# Mutations in a nanobody designed against an Actinomadura AfsR/SARP regulator

The starting design was a 119-residue nanobody modeled against an AfsR/SARP family transcriptional regulator from Actinomadura, possibly a single domain of it. It sat mainly on target loops, using all three complementarity-determining regions (CDRs). All structures were computed, and every effect on binding is a prediction rather than a measurement.

Target sequence: MNFGILGPLTVWREGERLDLGTPKARVLLAVLLCHAGTPVPEDQLIGALWGDAPPKSAGKNVQTYVHRLRRRLGDPARVVRQGPGYLVSLVRDELDAARFEDLAAQGAPRRRPVSRRRRPAICAKR

Starting binder: EVQLVESGGGLVQPGGSLRLSCAASGFTFGNYFMSWVRQAPGKGLEWVSYIGWDGDYTNYADSVKGRFTISRDNSKNTLYLQMNSLRAEDTASYYCARNYGGGKRPDVWGQGTLVTVSS

Backbone model:
Amino acid sequence: MNFGILGPLTVWREGERLDLGTPKARVLLAVLLCHAGTPVPEDQLIGALWGDAPPKSAGKNVQTYVHRLRRRLGDPARVVRQGPGYLVSLVRDELDAARFEDLAAQGAPRRRPVSRRRRPAICAKR
Amino acid sequence: EVQLVESGGGLVQPGGSLRLSCAASGFTFGNYFMSWVRQAPGKGLEWVSYIGWDGDYTNYADSVKGRFTISRDNSKNTLYLQMNSLRAEDTASYYCARNYGGGKRPDVWGQGTLVTVSS
């Protein structure tokens, strides 16, 4: 499976682009991918989804979006509950941002020191 | 044939130090999060630590924070666990495991190495 976050969020399985459904479900997955498979606390997910105005049911709504993502990805093991949050299970080369970092880090005649990491635009969204 | 082979276990006195190693083969080591998991005699599995693809992300169980250090050398396909200030409750078989991200759901395990902390 291939995840793209360097441009608009994309997910590919066996050469087909997956339909991830609603904008909220897409935001949830994008936040998880920006953390490179490390856990994201539920409070941080709520902030990304609704900013300063979460509904009373925000926690239940996150569970609903997680359920929908699991169905759309076709593998419930991809979105994992861990501690107070969630993570996406992935291998480094499944993520386009990680592949780009690998290419930038390889020795080349014009190699520049990596003084700061390039952040994908989707990861800056609030 | 994916393989993980642990080494460096043994008998050590309380307060002592030990360094475990895990040699990986049969896969692209730098593509995976790696973890250490332990099992005390007669007990269940306890997650100890994980480390991200290039060492940027680390996490520890509260029981080992400040005493244990996970590290990796991708050029040698090797995972490490430096264990300092060892206690009797650290006595366990220690397993190297390959993970998908920071999850506690490894897909490949080593055979384990026994660490005994005793006077």

Residues are numbered sequentially along each chain, not by an antibody scheme. In CDR1, Asn31 lay along target Val91, Arg92 and Asp93, hydrogen bonding to the latter two, while Tyr32 and Phe33 touched target Val91 and Thr38, respectively. In CDR2, Trp53 rested against target Ala36, Leu90 and Arg92, and Tyr57 against target Ala36 and Thr38. Binder Asp54 and Asp56 formed salt bridges with target Arg92 and Arg117, respectively. CDR3 met target Gly37, Gln82 and Ser89 through Val91, largely through backbone hydrogen bonds.

## 1. Gly101 to Phe

Binder Gly101 in CDR3, whose backbone hydrogen bonded to that of target Leu90, was changed to Phe. The predicted effect was detrimental, and the starting sequence remained the working design. The variant could not be placed reliably on the target. Such a close backbone approach may have left no room for a ring.

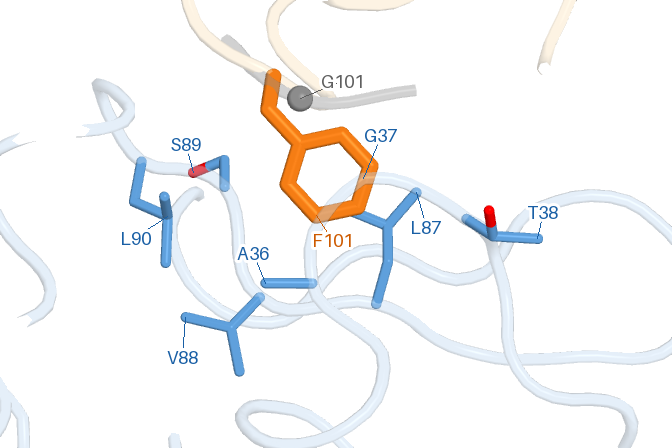
Binder Gly101 to Phe near target Gly37, Ser89 and Leu90, with the old residue gray, the new side chain orange and target residues blue. Throughout, dashed lines are the polar contacts of just the one model drawn; only those that persist from model to model count as bonds in the text.

## 2. Gly52 to Asn

Binder Gly52 in CDR2, which had no persistent target contact, became Asn. The mutation was predicted to make a tighter binder and was carried forward. Asn52 hydrogen bonded to the backbone of target Gly37, and the pose shifted. Binder Phe33 moved from target Thr38 to Gly37, and binder Tyr50 engaged target Gln82. Binder Tyr100 lost its packing against target Ser89, and binder Gly102 its bond to Gly37. The short amide probably suited an exposed loop backbone, although the rearrangement may also have contributed.

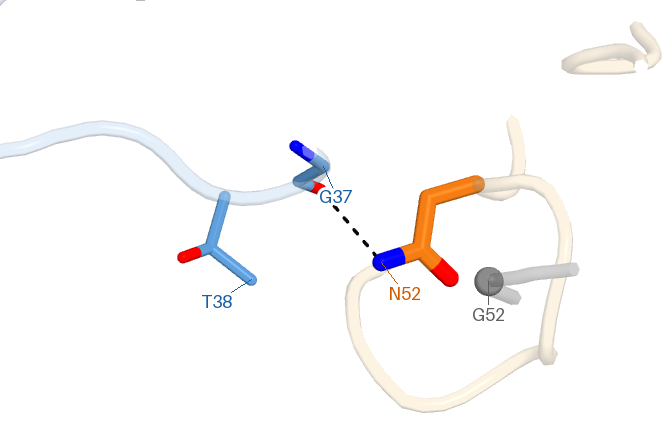
Binder Gly52 to Asn beside target Gly37 and Thr38.

## 3. Asp54 to Gly

Binder Asp54 in CDR2, no longer holding its initial salt bridge, was replaced by Gly. Given this mutation, binding was expected to improve, and Gly54 entered the working design. It made no lasting contact either, so contacts did not explain the gain. Glycine may have eased the turn beside binder Trp53.

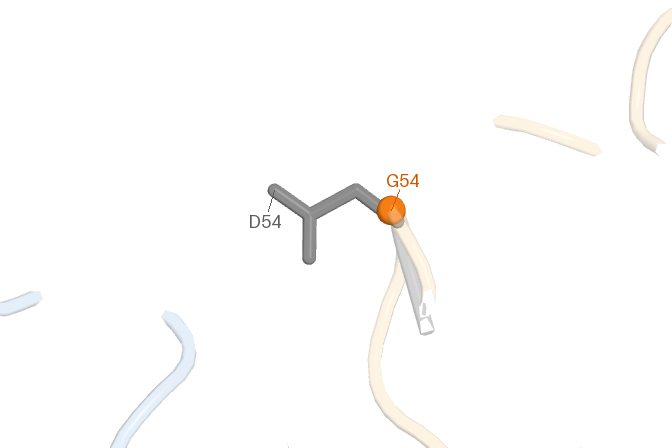
Binder Asp54 to Gly, with no target residue near enough to draw.

## 4. Asp56 to Asn

Binder Asp56 in CDR2, by now without a regular target partner, was changed to Asn. The mutation was computed to be neutral for binding and was not kept. Asn56 grazed target Thr38, and binder Arg105 met target Ala77. The negative charge appeared dispensable at this peripheral position.

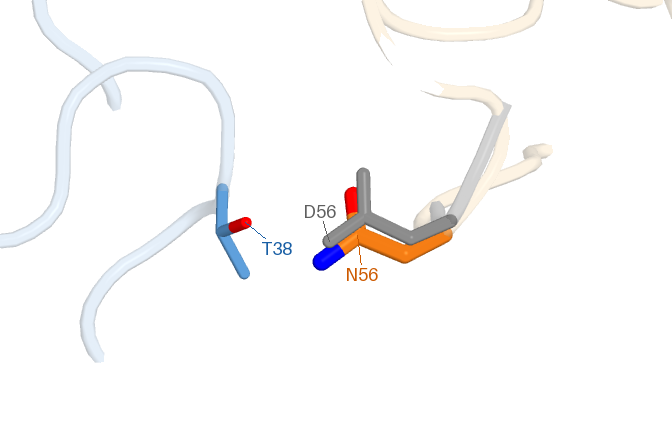
Binder Asp56 to Asn beside target Thr38.

## 5. Tyr50 to Ala

Binder Tyr50 in CDR2, which lay against target Gln82 and hydrogen bonded to it, became Ala. The computed verdict was detrimental, so Tyr stayed. Ala50 fell short of the target, and binder Phe33 and Tyr57 lost target Leu87 and Thr38, respectively. Tyr57 bonded to Gln82 instead, and binder Arg105 reached target Asp75 and Ala77, but these gains apparently did not compensate.

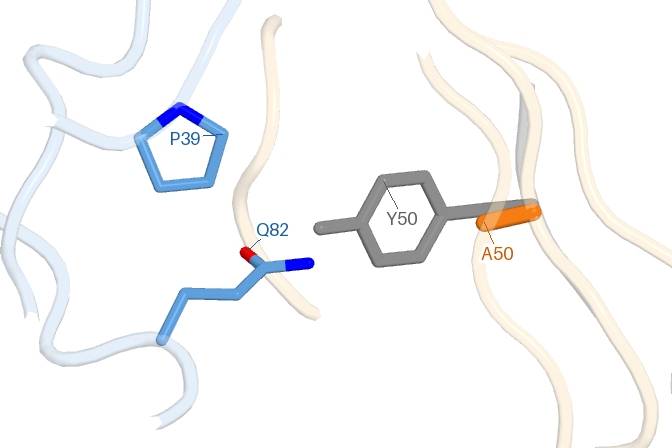
Binder Tyr50 to Ala near target Pro39 and Gln82.

## 6. Tyr57 to Pro

Binder Tyr57 in CDR2, resting on target Thr38 and Pro39, was replaced by Pro. The variant was predicted to be a far looser binder and was discarded. No dependable binding arrangement emerged. Proline removed the aromatic surface and may also have distorted the CDR2 backbone.

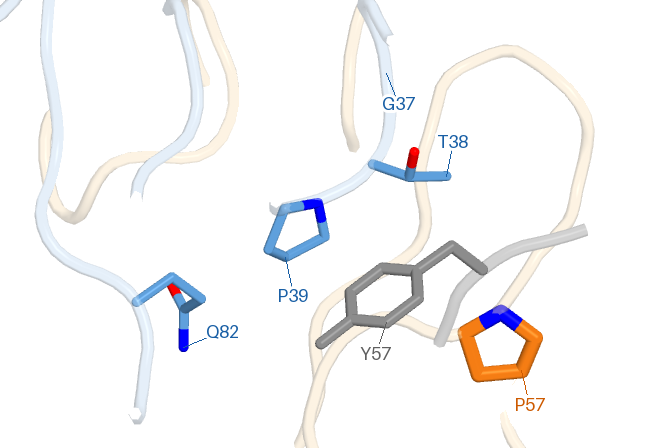
Binder Tyr57 to Pro, overlaid on the earlier design's pose, with target Gly37, Thr38, Pro39 and Gln82.

## 7. Thr58 to Lys and Tyr100 to Gly

This round combined binder Thr58 to Lys in CDR2 with Tyr100 to Gly in CDR3. Thr58 had no stable contact, whereas Tyr100 hydrogen bonded to target Arg78 and Glu94 and leaned on Val91. Binding was expected to diminish, and neither mutation was retained. Neither new residue engaged the target. Loss of the tyrosine's interactions was a plausible cause, but the two effects were not separated.

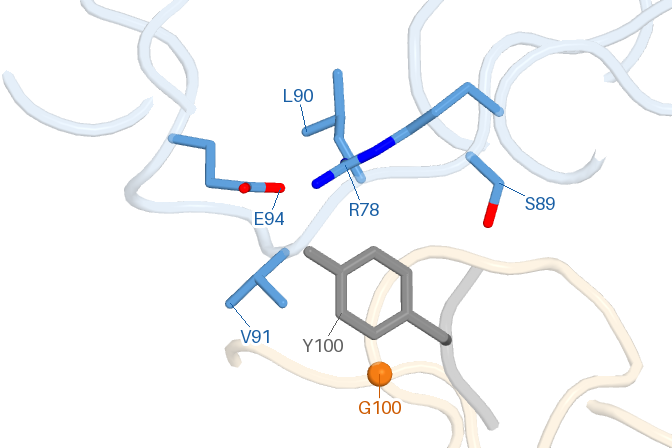
Binder Tyr100 to Gly near target Arg78, Val91 and Glu94.

## 8. Thr58 to Ser

Binder Thr58, lying outside the contact surface, was changed to Ser. The mutation was neutral for predicted binding and was set aside. Ser58 also stayed off the target, suggesting that the lost methyl group mattered little. A salt bridge appeared between binder Arg105 and target Asp75 without evident benefit.

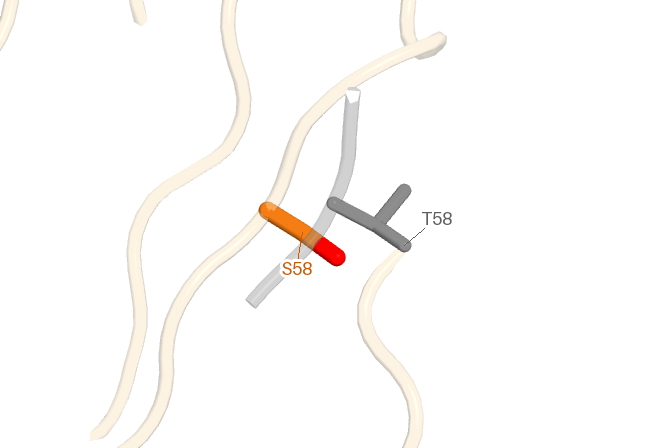
Binder Thr58 to Ser, with no target residue within drawing range.

## 9. Gly30 to Ser

Binder Gly30 in CDR1, which only brushed target Arg92, became Ser. The modeled effect was inconsequential, and Gly was retained. Ser30 kept the same marginal contact, consistent with an edge position that tolerated a small side chain.

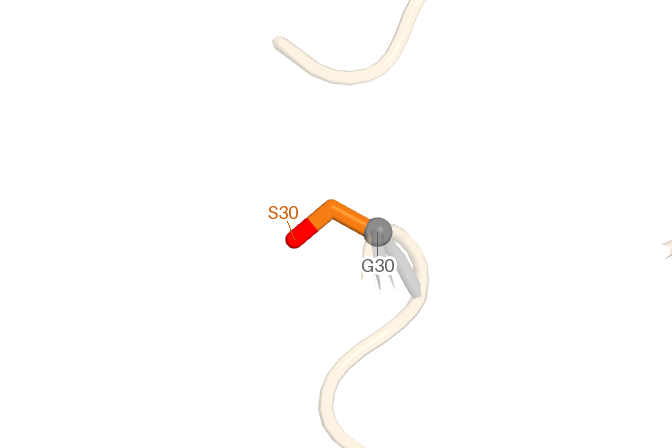
Binder Gly30 to Ser, with no target residue close enough to show.

## 10. Asn52 to Gly

Binder Asn52, hydrogen bonded to the backbone of target Gly37, was returned to Gly. The reversion was predicted to loosen binding, so Asn stayed. The bond disappeared, as did the contacts of binder Phe33 with target Leu87 and binder Tyr57 with target Thr38, although binder Arg105 gained target Asp75 and Ala77. Together with round 2, this suggested that Asn52 anchored CDR2.

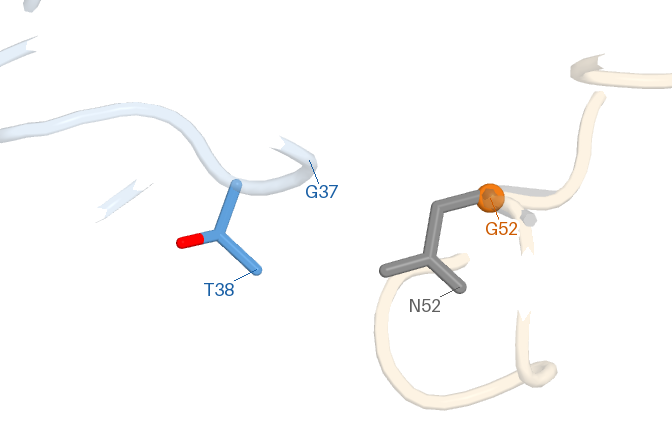
Binder Asn52 to Gly beside target Gly37 and Thr38.

## 11. Phe33 to His

Binder Phe33 in CDR1, seated against target Gly37 and Leu87, was changed to His. Binding was expected to be greatly diminished, and the mutation was dropped. The variant's position on the target was uncertain. A smaller, more polar ring probably matched this nonpolar patch poorly.

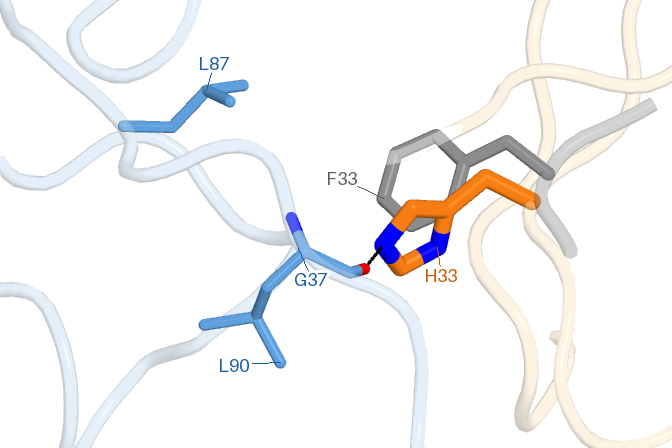
Binder Phe33 to His near target Gly37, Leu87 and Leu90.

## 12. Tyr32 to Ile

Binder Tyr32 in CDR1, which touched target Val91, became Ile. The mutation was strongly unfavorable for predicted binding and was rejected. Modeling produced no trustworthy complex. Hydrophobicity alone seemed insufficient, perhaps because a branched side chain could not replace a flat ring against Val91 or within CDR1.

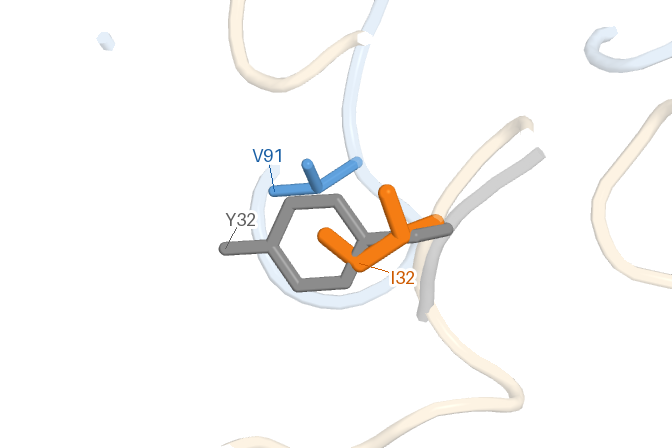
Binder Tyr32 to Ile beside target Val91.

## 13. Phe33 to Pro

Binder Phe33, in contact with target Gly37 and Leu87, was replaced by Pro. The computed effect was severely detrimental, and Phe remained. No well-defined pose was found. Both replacements at this position removed the phenyl ring, pointing to a need for its broad nonpolar face, and proline may have added backbone strain.

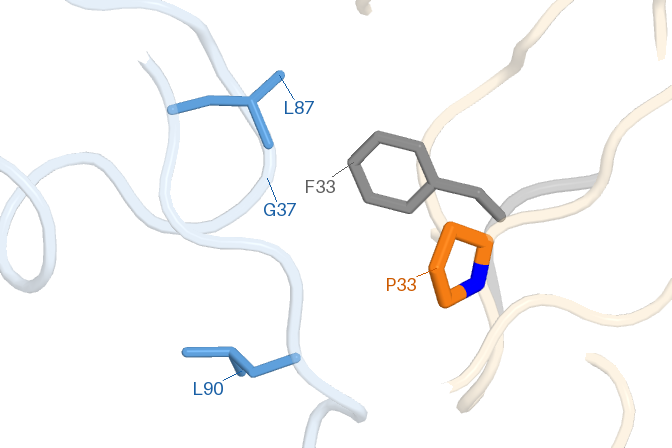
Binder Phe33 to Pro near target Gly37, Leu87 and Leu90.

## 14. Tyr100 to Phe

Binder Tyr100, which hydrogen bonded to target Arg78 and Glu94 and touched Val91, became Phe. The variant was predicted to be neither tighter nor looser and was not adopted. Phe100 lost those bonds but lay against Arg78 and Val91 and made a backbone hydrogen bond with target Ser89. Binder Arg105 gained target Asp75 and Ala77, while binder Tyr57 left target Thr38. The ring therefore seemed more important than its hydroxyl.

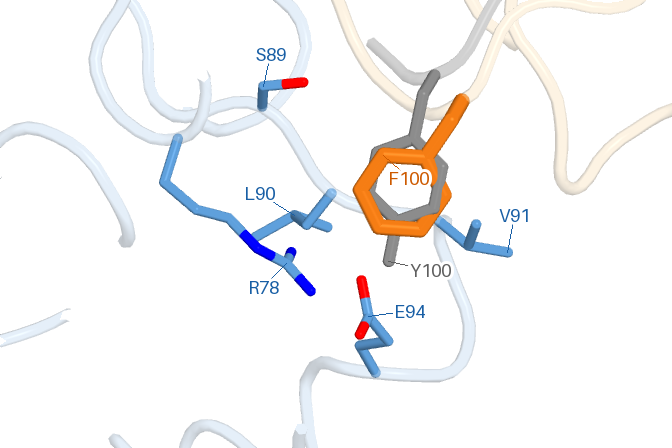
Binder Tyr100 to Phe near target Arg78, Ser89, Val91 and Glu94.

## 15. Tyr50 to Asp and Pro106 to Phe

Binder Tyr50 to Asp was paired with Pro106 to Phe in CDR3. Tyr50 had engaged target Gln82 through packing and a hydrogen bond, while Pro106 had no consistent contact. Binding was expected to improve, and both mutations joined the working design. Neither new residue held a target contact, but binder Tyr57 bonded to Gln82 and binder Arg105 formed a salt bridge with target Asp75. Both interactions had also appeared with the unfavorable Ala50, so they could not alone explain the gain. Altered charge or CDR3 shape may have helped, but neither mutation could be credited individually.

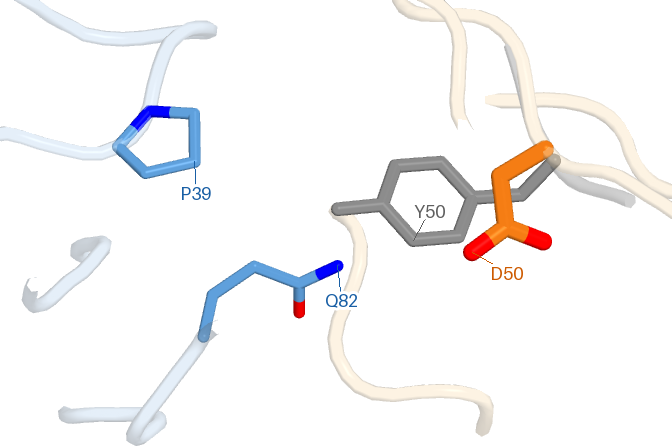
Binder Tyr50 to Asp near target Pro39 and Gln82.

## 16. Asn52 to Gly and Gly103 to Thr

Binder Asn52 to Gly was combined with Gly103 to Thr in CDR3. Asn52 had bonded to the backbone of target Gly37, and Gly103 had skimmed target Val80 and Ser89. The pair was computed to be unfavorable for binding and was not kept. Gly52 lost the bond, while Thr103 settled against target Ala77. Round 10 suggested that removing Asn52 could account for the decline, leaving the effect of Thr103 unresolved.

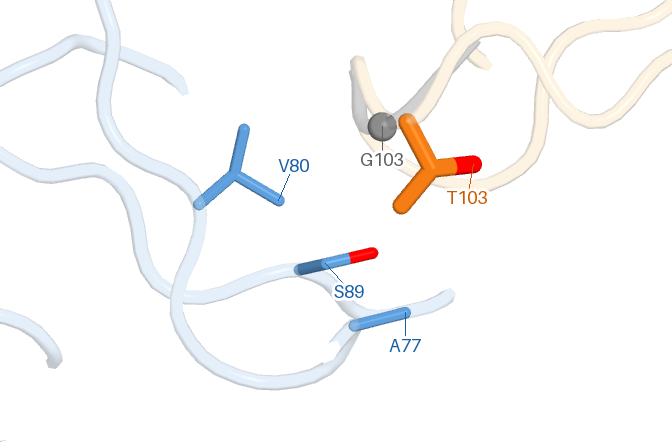
Binder Gly103 to Thr near target Ala77, Val80 and Ser89.

## 17. Asp56 to Asn

Binder Asp56, still lacking a stable target partner, was changed to Asn in the updated working design. The predicted effect was inconsequential, and Asp was retained. Asn56 lightly touched target Thr38, and binder Gly101 gained a backbone hydrogen bond to target Ser89. As in round 4, the charge seemed to matter little.

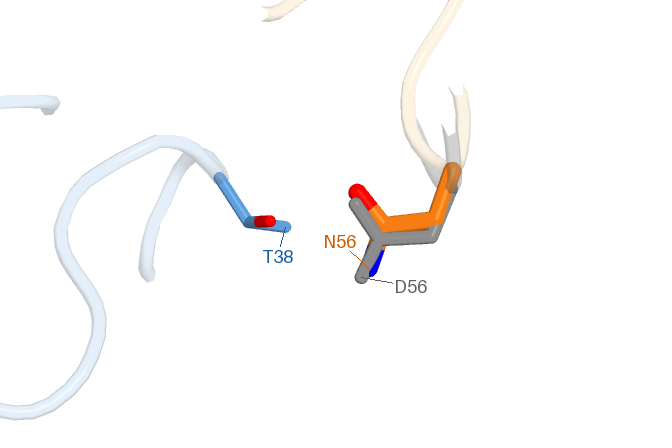
Binder Asp56 to Asn next to target Thr38.

## The final design and what the predictions favor

The best design came from round 15 and carried Tyr50 to Asp, Gly52 to Asn, Asp54 to Gly and Pro106 to Phe. Its predicted binding was far better than that of the starting design, and its interface was modeled with confidence.

Final binder: EVQLVESGGGLVQPGGSLRLSCAASGFTFGNYFMSWVRQAPGKGLEWVSDINWGGDYTNYADSVKGRFTISRDNSKNTLYLQMNSLRAEDTASYYCARNYGGGKRFDVWGQGTLVTVSS

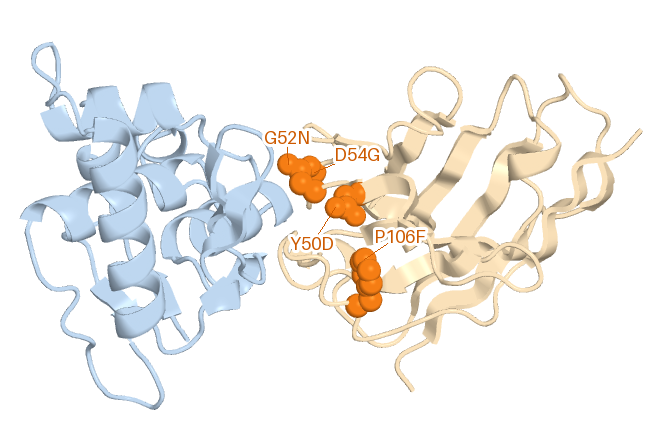
The whole final complex, with the target pale blue, the binder pale orange and side chains that differ from the start as orange spheres.

Aromatic binder residues carried much of the modeled interface. Tyr32 lay on target Val91, Phe33 on target Gly37 and Leu87, Tyr57 on target Pro39, and Tyr100 on target Arg78 and Val91. Binder Asn31 and Trp53 flanked target Arg92, though neither was varied. Binder Arg105 paired with target Asp75 but also sat near the like-charged target Arg78, and its salt bridge did not consistently accompany improvement.

Against this target, the predictions favor a binder with aromatic rings at 32, 33 and 57, either Tyr or Phe at 100, and Asn at 52 to bond with the backbone of target Gly37. They also favor Gly at 54 and, as a pair, Asp50 with Phe106. Conservative changes at 30, 56 and 58 offered little. The changes they argue against are Ile at 32, His or Pro at 33, Ala at 50, Gly at 52, Pro at 57, Lys58 combined with Gly100, and a bulky ring in place of Gly101.